The binder covers a largely helical patch, part nonpolar and part charged, on an antitoxin Xre/MbcA/ParS-like toxin-binding domain-containing protein from Gammaproteobacteria. The target sequence may represent just one domain of that protein.

Target: MTELNDINNQPAPNPSPQERDALTQMVMALFDHWGLDEEVRFSLLGLPDATPEQLLQYRAGHPLQAGEPLSRASLLLSIHKNVRLLYPDNSDLAYTWMSKKNKAFDNRTPIDWAAEKGLGGLIYVREYLVDVVEARFRGAPFKRN

Starting binder: MSRREREEIEEEFMKIIRFVFRVVDDDDFDEESISRVYKRANSLGPNPTLKDLFQVLLAFFFR

The two are predicted to dock like this:
């Protein structure tokens, strides 16, 4: 009766190349929507020594390795999903949220926050969004009218 | 393409869909979302590749 989360809610310890490629392609598409340059993409994925040639390889179907780069890709996609819950009818707002200065992130953009602070920064952005989504749908005044 | 080959591609696509929804958002995972992606993918024609099916997933996720 212990920790079902370890079995059901985490990526397989060895995700298949096809599974890794799916996340890789999705995060590259997300970065395209966010308009990110190559250096920021590498910073967000924790690949500071990566080259432009490696980005071409990711686009060509050479997926991210399992581990932290793939975990960061998953976090980034989860961040986007949560922003879409806040702006379900306005994709322009959803795709620009990460690039607007935000008081919750010391008046920096969430992109710059996460790029500087690494995995912990990505986790913080995601948890912030989860909290905002929960607050909006749990007791928001619009339920009254 | 043979029926067996098509079934193998569809099985692999379903594994990928389940994986993606699990790692991105396990609170919103449901069979209905998967069914909608799969129904759209079936409208691609008689011999969709895994890449074709994956484009449907991208369009669904980023719409």
């Amino acid at each position: 009766m212990t920790e079902l989360n370890d079995i059901n809610n985490q990526p397989a310890p060895n995700p298949s190349p096809q599974e890794r490629d799916a996340l890789t392609q999705m995060v590259m598409a997300l970065f395209d929507h966010w308009g990110l340059d190559e250096e920021v993409r590498f910073s967000l994925l924790g690949l500071p020594d990566a080259t432009p040639e490696q980005l071409l390889q990711y686009r060509a179907g050479h997926p991210l390795q399992a581990g932290e780069p793939l975990s960061r890709a998953s976090l980034l996609l989860s961040i986007h999903k949560n922003v879409r819950l806040l702006y379900p009818d306005n994709s322009d707002l959803a795709y620009t949220w990460m690039s607007k200065k935000n008081k919750a992130f010391d008046n920096r953009t969430p992109i710059d926050w996460a790029a500087e602070k690494g995995l912990g920064g990505l986790i913080y952005v995601r948890e912030y969004l989860v909290d905002v989504v929960e607050a909006r749908f749990r007791g928001a005044p619009f339920k009254r009218n | 393409m043979s029926r067996r080959e098509r079934e193998e591609i569809e099985e692999e696509f379903m594994k990928i869909i389940r994986f993606v929804f699990r790692v991105v958002d396990d609170d919103d995972f449901d069979e209905e979302s998967i069914s909608r992606v799969y129904k759209r993918a079936n409208s691609l024609g008689p011999n969709p590749t895994l890449k074709d099916l994956f484009q449907v997933l991208l369009a669904f996720f980023f719409r």

The starting design is a 63-residue minibinder that meets the target with its first helix, the loop after it, and its third helix. All structures and binding changes here are computed predictions, not laboratory measurements. Each mutant is made from, and compared with, the working design, meaning the best one so far. A numbered "position" always belongs to the binder.

## Position 23

The binder's V23, in the first helix, rests against target L23. True or false: V to A at position 23 changes binding very little. True, according to the prediction, and the working design stays as it is. Alanine still reaches target L23, so a single methyl group seems to be enough here.

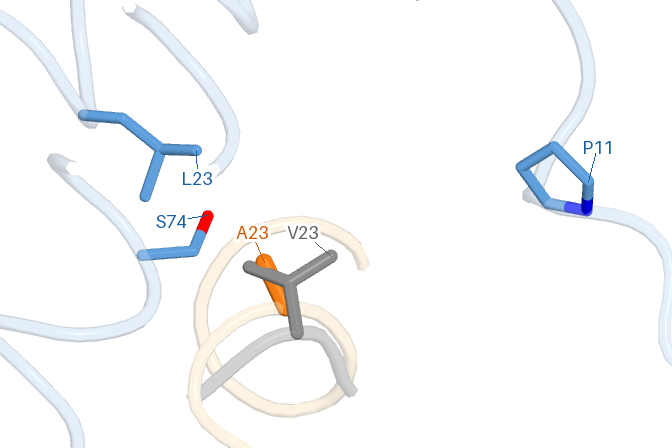
V to A at position 23 beside target P11, L23 and S74, with the old side chain in gray, the new one in orange and target residues in blue. Dashes in these pictures mark polar contacts in a single prediction; only those that persist from model to model count as bonds in the text.

## Position 25

In the loop, binder D25 lies against target K81 and forms a salt bridge with it. Would D to Q at position 25 compromise the binder's hold? Unlikely; the predicted hold stays about the same, and the replacement is set aside. Glutamine keeps the contact with K81 without the charge pairing, which suggests that this salt bridge contributes little.

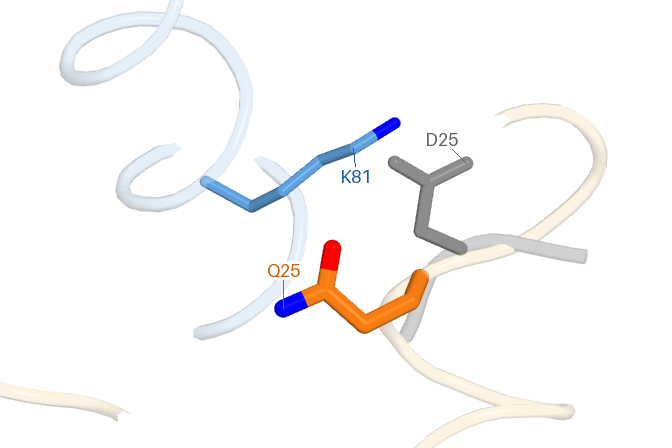
D to Q at position 25, with target K81.

## Positions 19 and 20

In the first helix, binder F19 sits against target P15, E19 and L23, while its neighbor V20 meets target M26. If F to E at position 19 and V to L at position 20 were made, would binding suffer? Yes, predicted binding suffers severely, and both are discarded. The mutant cannot be placed reliably on the target, so it has no contacts to interpret. Trading a nonpolar ring for a charge could be costly, but this pair cannot separate the two effects.

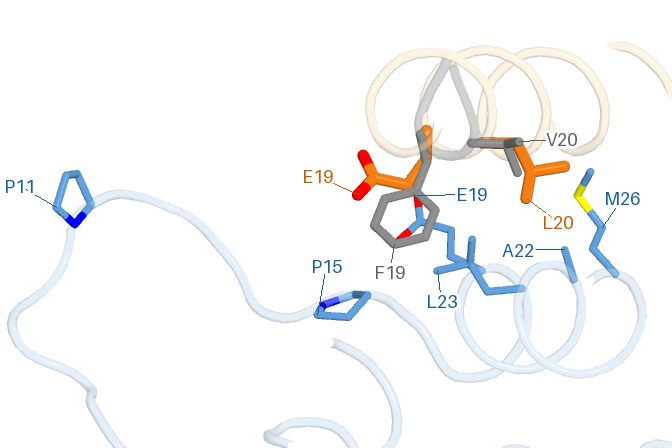
F to E at position 19 and V to L at position 20, with target P15, E19, L23 and M26.

## Position 54

Binder F54, in the third helix, covers target A22, Q25 and M26. True or false: F to N at position 54 leaves binding much as it was. False; predicted binding improves, and this mutant becomes the working design. Asparagine only grazes A22, while binder L50 gains contact with target Q18. Removing the bulky ring may let the helix settle more comfortably, though the contacts alone do not establish why.

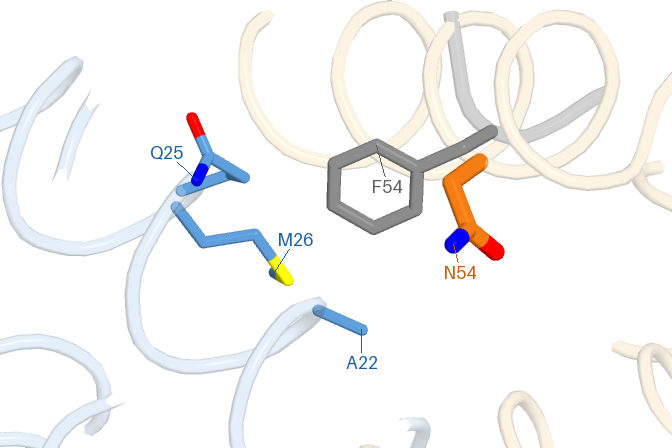
F to N at position 54, with target A22, Q25 and M26.

## Position 19

Binder F19 still lies against target P15, E19 and L23. Is F to N at position 19 likely to compromise the hold? Yes, the modelled hold weakens, so phenylalanine stays. Asparagine touches target P11 and E19 and hydrogen-bonds to the backbone of A12, but leaves P15 and L23. Binder V20 also loses target L23, and binder L58 loses M26. The new polar contact apparently cannot make up for the lost nonpolar packing.

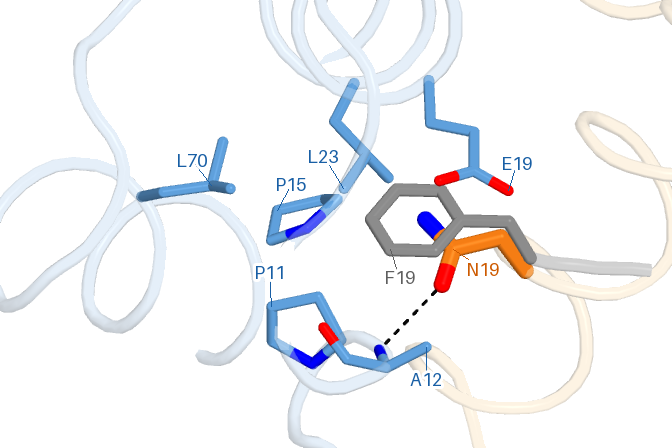
F to N at position 19, with target P11, A12, P15, E19 and L23.

## Positions 23 and 28

In the working design, binder V23 contacts target P11, L23 and S74, and D28 in the loop just brushes target L85. Would binding suffer with V to A at position 23 and D to P at position 28? No, predicted binding improves greatly, and both replacements join N54 in the working design.

Alanine keeps only target L23, and proline makes no lasting contact. Binder V24 gains a hydrogen bond from its backbone to target K81, while V20 loses target L23. Proline restricts the backbone and may steady the loop. Still, it is not tested alone, and alanine's earlier neutral result comes from a different design, so the credit belongs to the pair.

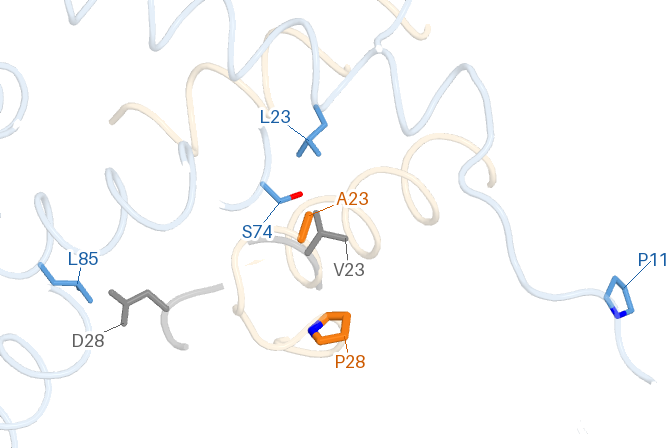
V to A at position 23 and D to P at position 28, with target P11, L23, S74 and L85.

## Positions 12 and 58

Binder E12, in the first helix, skims target S16 and Q18, and L58, in the third, rests on Q25, M26 and A29. True or false: E to T at position 12 with L to V at position 58 makes little difference. True; computed binding is about level, and neither is kept. Threonine settles against target Q18, while valine gives up A29 but retains Q25 and M26. A smaller nonpolar residue seems adequate at 58, unless the two effects offset each other.

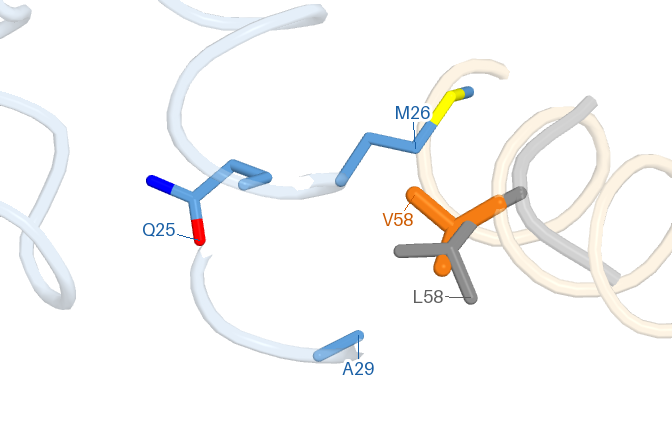
L to V at position 58, with target Q25, M26 and A29.

## Positions 15 and 63

Binder K15, in the first helix, has slight contact with target E19, as does the C-terminal R63 with target R84. Would K to R at position 15 and R to E at position 63 loosen the hold? Unlikely; it is predicted to stay about the same, and the working design is unchanged. Arginine remains at the fringe of E19, and the backbone of binder E63 hydrogen-bonds to R84. Neither side chain forms a salt bridge, which may be why so little changes.

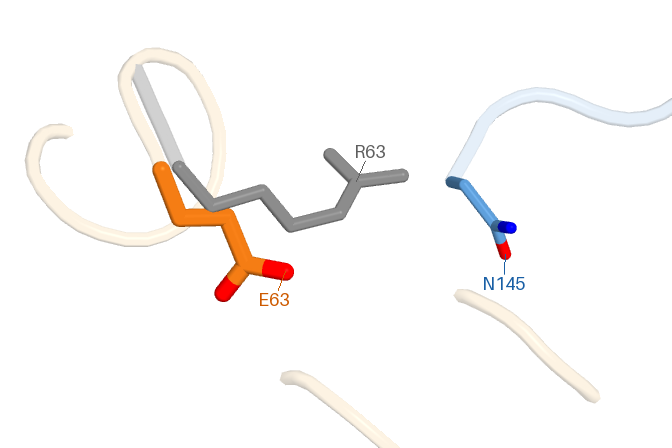
R to E at position 63, with target N145.

## Position 24

Near the end of the first helix, binder V24 presses against target L77, and its backbone hydrogen-bonds to K81. If V to N at position 24 were made, would binding suffer? Yes, the prediction is weaker binding, and valine stays. Asparagine still meets L77, and binder D25 gains a hydrogen bond to target S78, but the bond to K81 goes. Binder F61 also loses target L77 and K81, and L58 loses M26. A polar amide probably disturbs this shared nonpolar patch.

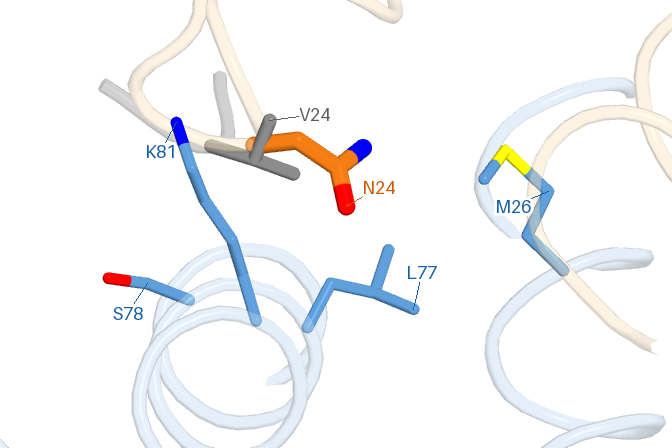
V to N at position 24, with target M26, L77, S78 and K81.

## Positions 15 and 58

Binder K15 grazes target E19, and L58 lies across target Q25, M26 and A29. True or false: K to Y at position 15 with L to W at position 58 hardly affects binding. False; predicted binding deteriorates, and both are dropped. Tyrosine stays marginal, whereas tryptophan leaves Q25 and extends to target L30 and H33. Despite some gains elsewhere, binder F61 loses target M26 and L77, and I16 loses E19. The large ring may crowd its neighbors, although tyrosine could share the blame.

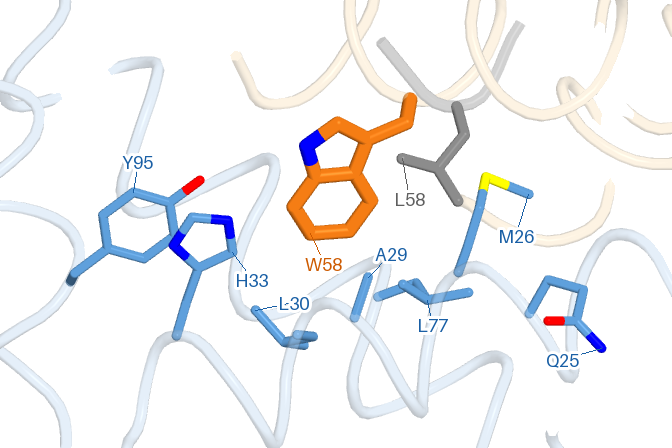
L to W at position 58, with target Q25, M26, A29, L30 and H33.

## Position 25 again

Binder D25 now forms a salt bridge with target R126, and its backbone hydrogen-bonds to K81. Would D to G at position 25 compromise the hold? Probably not; the computed hold is about the same, and the replacement is not adopted. Glycine loses the salt bridge but preserves the backbone bond, and the backbone of binder V24 gains one to target S78. Together with the glutamine result, this suggests that the loop's backbone matters more here than its charge.

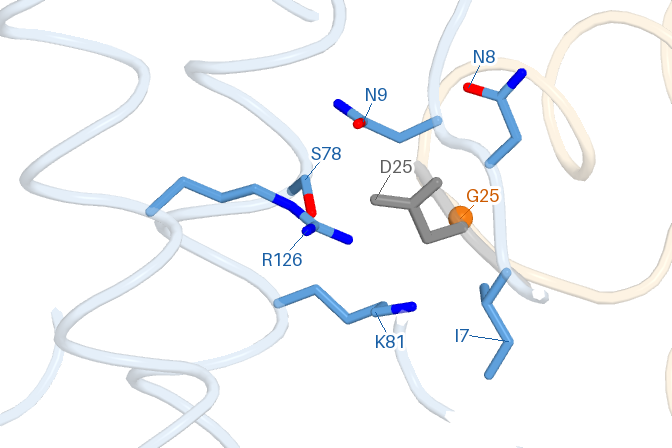
D to G at position 25, with target S78, K81 and R126.

## Position 23 again

Binder A23 touches target L23. If A to N at position 23 were made, would binding suffer? Yes, predicted binding falls sharply, so alanine stays. Asparagine leaves L23 to lie against target S74 and hydrogen-bond with it, while its backbone bonds to S78 and R126. The salt bridges from binder D25 to target R126 and from D26 to K81 disappear. Since valine and alanine both fit, the likely trouble is a polar group that abandons the leucine and shifts the adjoining loop.

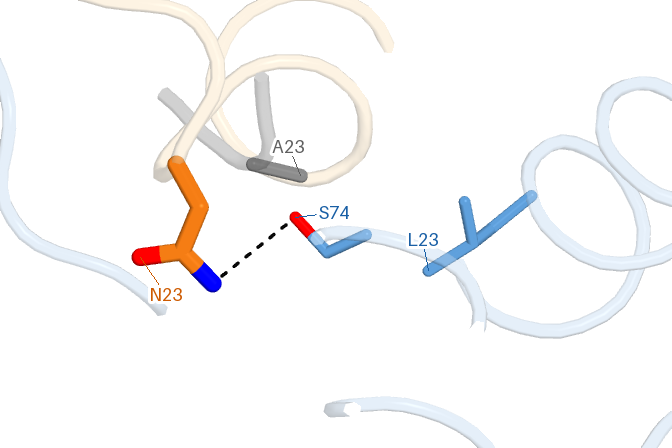
A to N at position 23, with target L23 and S74.

## Positions 15 and 42

Binder K15 is at the edge of target E19, while N42, in the second helix, has no consistent target contact. True or false: K to R at position 15 with N to E at position 42 changes binding very little. True in the model, and neither is carried forward. Arginine only brushes E19, and glutamate remains off the interface. Binder L50 loses target Q18 at no apparent cost, so that contact seems dispensable.

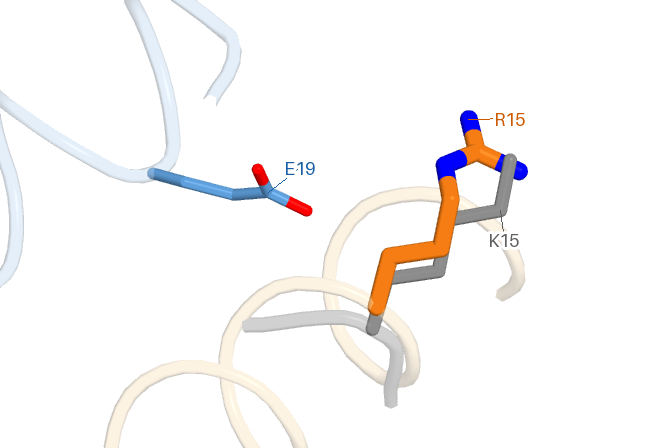
K to R at position 15, with target E19.

## Positions 16 and 63

In the first helix, binder I16 contacts target Q18 and E19, while R63 skims target R84. Would I to L at position 16 and R to N at position 63 compromise the hold? Yes, the hold is predicted to weaken, and both are discarded. Leucine keeps E19 but loses Q18, and asparagine stays peripheral. The backbone bond from binder V24 to target K81 also goes. Isoleucine's shape may fit better, but neither replacement is tested alone.

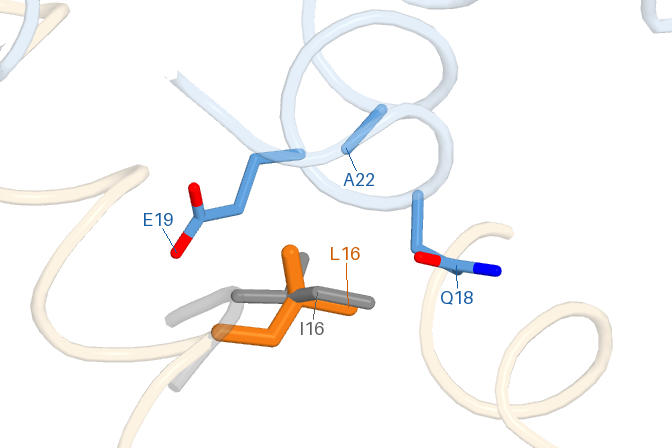
I to L at position 16, with target Q18, E19 and A22.

## Position 63

Binder R63 makes only glancing contact with target R84, another positive residue. If R to E at position 63 were made by itself, would binding suffer? No, it is expected to hold steady, and the working design keeps arginine. The glutamate's backbone again hydrogen-bonds to R84, and binder L50 loses target Q18. An opposite charge looks attractive on paper, but no salt bridge appears, perhaps because the chain end is mobile.

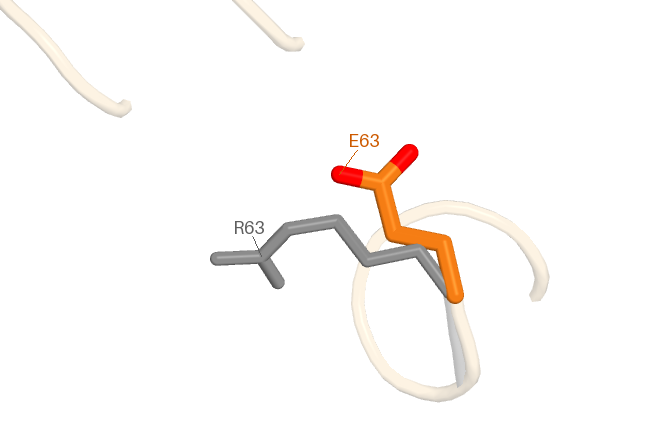
R to E at position 63, with no target residue near enough to be drawn.

## Position 61

In the third helix, binder F61 spans target M26, L77 and K81. True or false: F to H at position 61 has little effect on binding. False; modelled binding deteriorates, and phenylalanine stays. Histidine retains only M26. Binder L58 loses target Q25 and A29, and V24 loses its bond to K81. New hydrogen bonds, from binder D25 to target S78 and N54 to D21, do not compensate. The smaller, more polar ring seems unable to bridge M26 and L77.

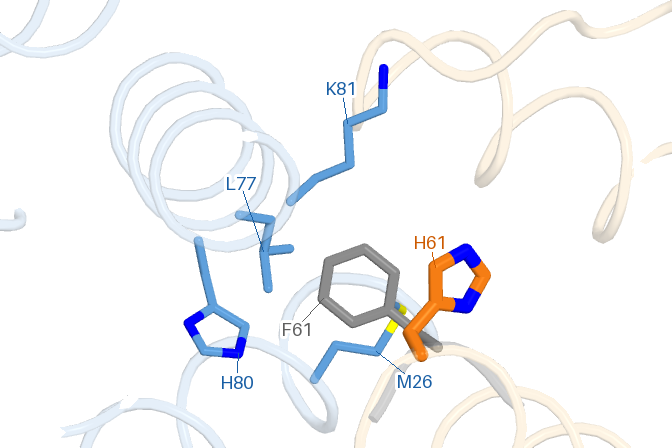
F to H at position 61, with target M26, L77, H80 and K81.

## Position 19 again

Binder F19 rests on target P15, E19 and L23. Would F to E at position 19, with no other replacement, compromise the hold? Yes, the predicted hold is far weaker, and the mutant is rejected. Like asparagine, glutamate leaves P15 and L23, touches target P11 and hydrogen-bonds to the backbone of A12. It also brings a negative charge close to target E19. Repulsion on top of lost packing plausibly explains the larger penalty.

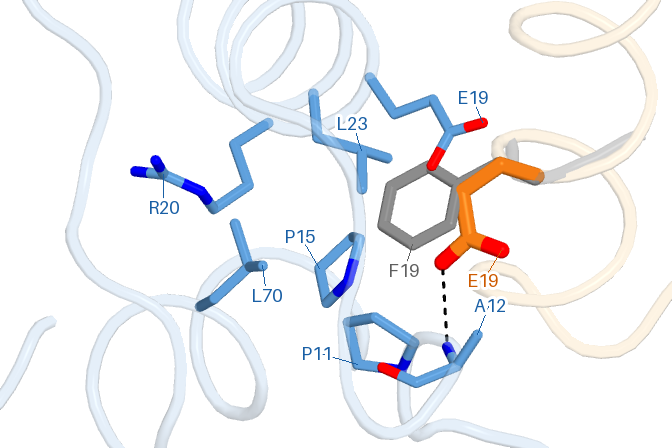
F to E at position 19, with target P11, A12, P15, E19 and L23.

## Position 26

Binder D26, in the loop, forms a salt bridge with target K81. If D to Y at position 26 were made, would binding suffer? No, computed binding holds about steady, and the replacement is not kept. Tyrosine lies against K81, and binder F61 gains target H80, while V24 loses its backbone bond to K81. Contact between the ring and the lysine's hydrocarbon chain may stand in for the charge pair.

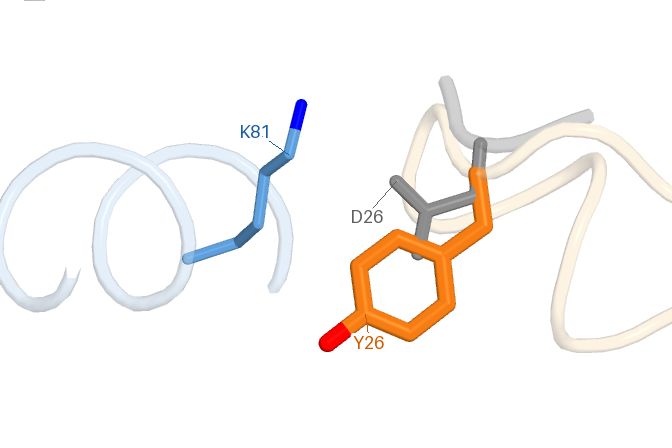
D to Y at position 26, with target K81.

## Position 63 again

At the binder's tip, R63 just reaches target R84. True or false: R to Y at position 63 changes binding very little. False; predicted binding deteriorates, and arginine stays. Tyrosine nestles among target R84, P88, S91, A94 and Y95 and hydrogen-bonds to the backbone of Y87. Meanwhile, binder F61 gains a backbone bond to R84 but loses L77 and K81, and L50 loses Q18. Reaching the new site probably pulls the third helix away from more valuable contacts.

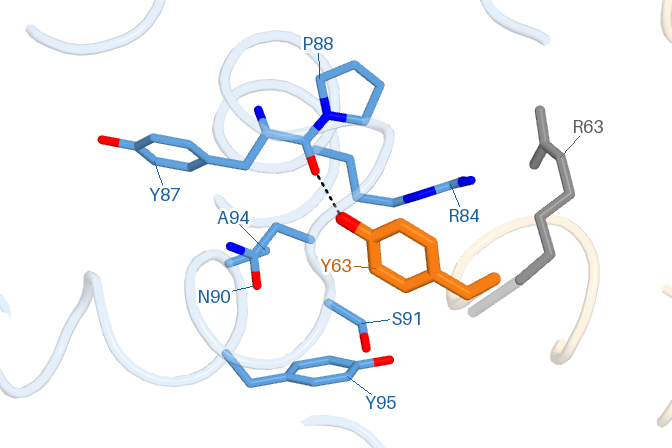
R to Y at position 63, with target R84, Y87, P88, S91, A94 and Y95.

## What this target wants

The best design overall carries V to A at position 23, D to P at position 28 and F to N at position 54. Its modelled interface is confident, and it is predicted to bind far better than the starting design.

Final binder: MSRREREEIEEEFMKIIRFVFRAVDDDPFDEESISRVYKRANSLGPNPTLKDLNQVLLAFFFR

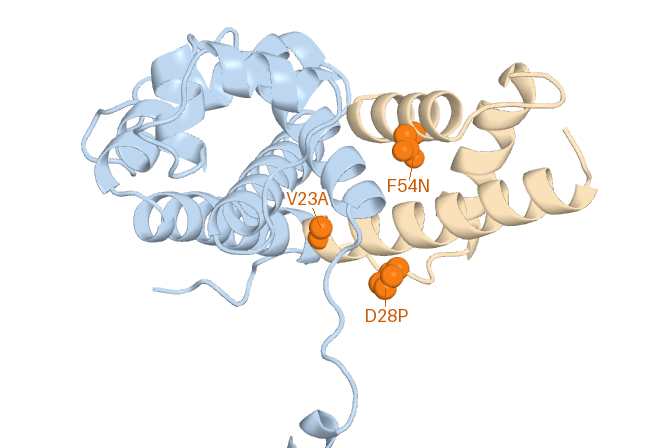
The whole final complex, with the target in pale blue, the binder in pale orange and the side chains that differ from the start as orange spheres.

The predictions favor nonpolar side chains over target L23, M26 and L77. On the binder's first helix, that means phenylalanine at 19, a small nonpolar residue at 23 and valine at 24. On the third, it means phenylalanine at 61 and probably a moderately sized aliphatic residue at 58. Binder I16 and V20 add contacts but are never varied alone. Binder F62, which covers target M26, A29, L30, H33, H80 and Y95, looks central but is untested.

Asparagine is favored over phenylalanine at 54, and proline at 28 is favored together with alanine at 23. The loop's salt bridges from 25 and 26 each appear replaceable, and the charge at 63 seems to matter little.

The predictions argue against polar residues at 19, 23, 24 and 61, especially a negative charge at 19 or asparagine at 23. They also disfavor tyrosine at 63 and possibly tryptophan at 58. On this surface, extra hydrogen bonds and outlying contacts are not predicted to repay a loss of central nonpolar packing.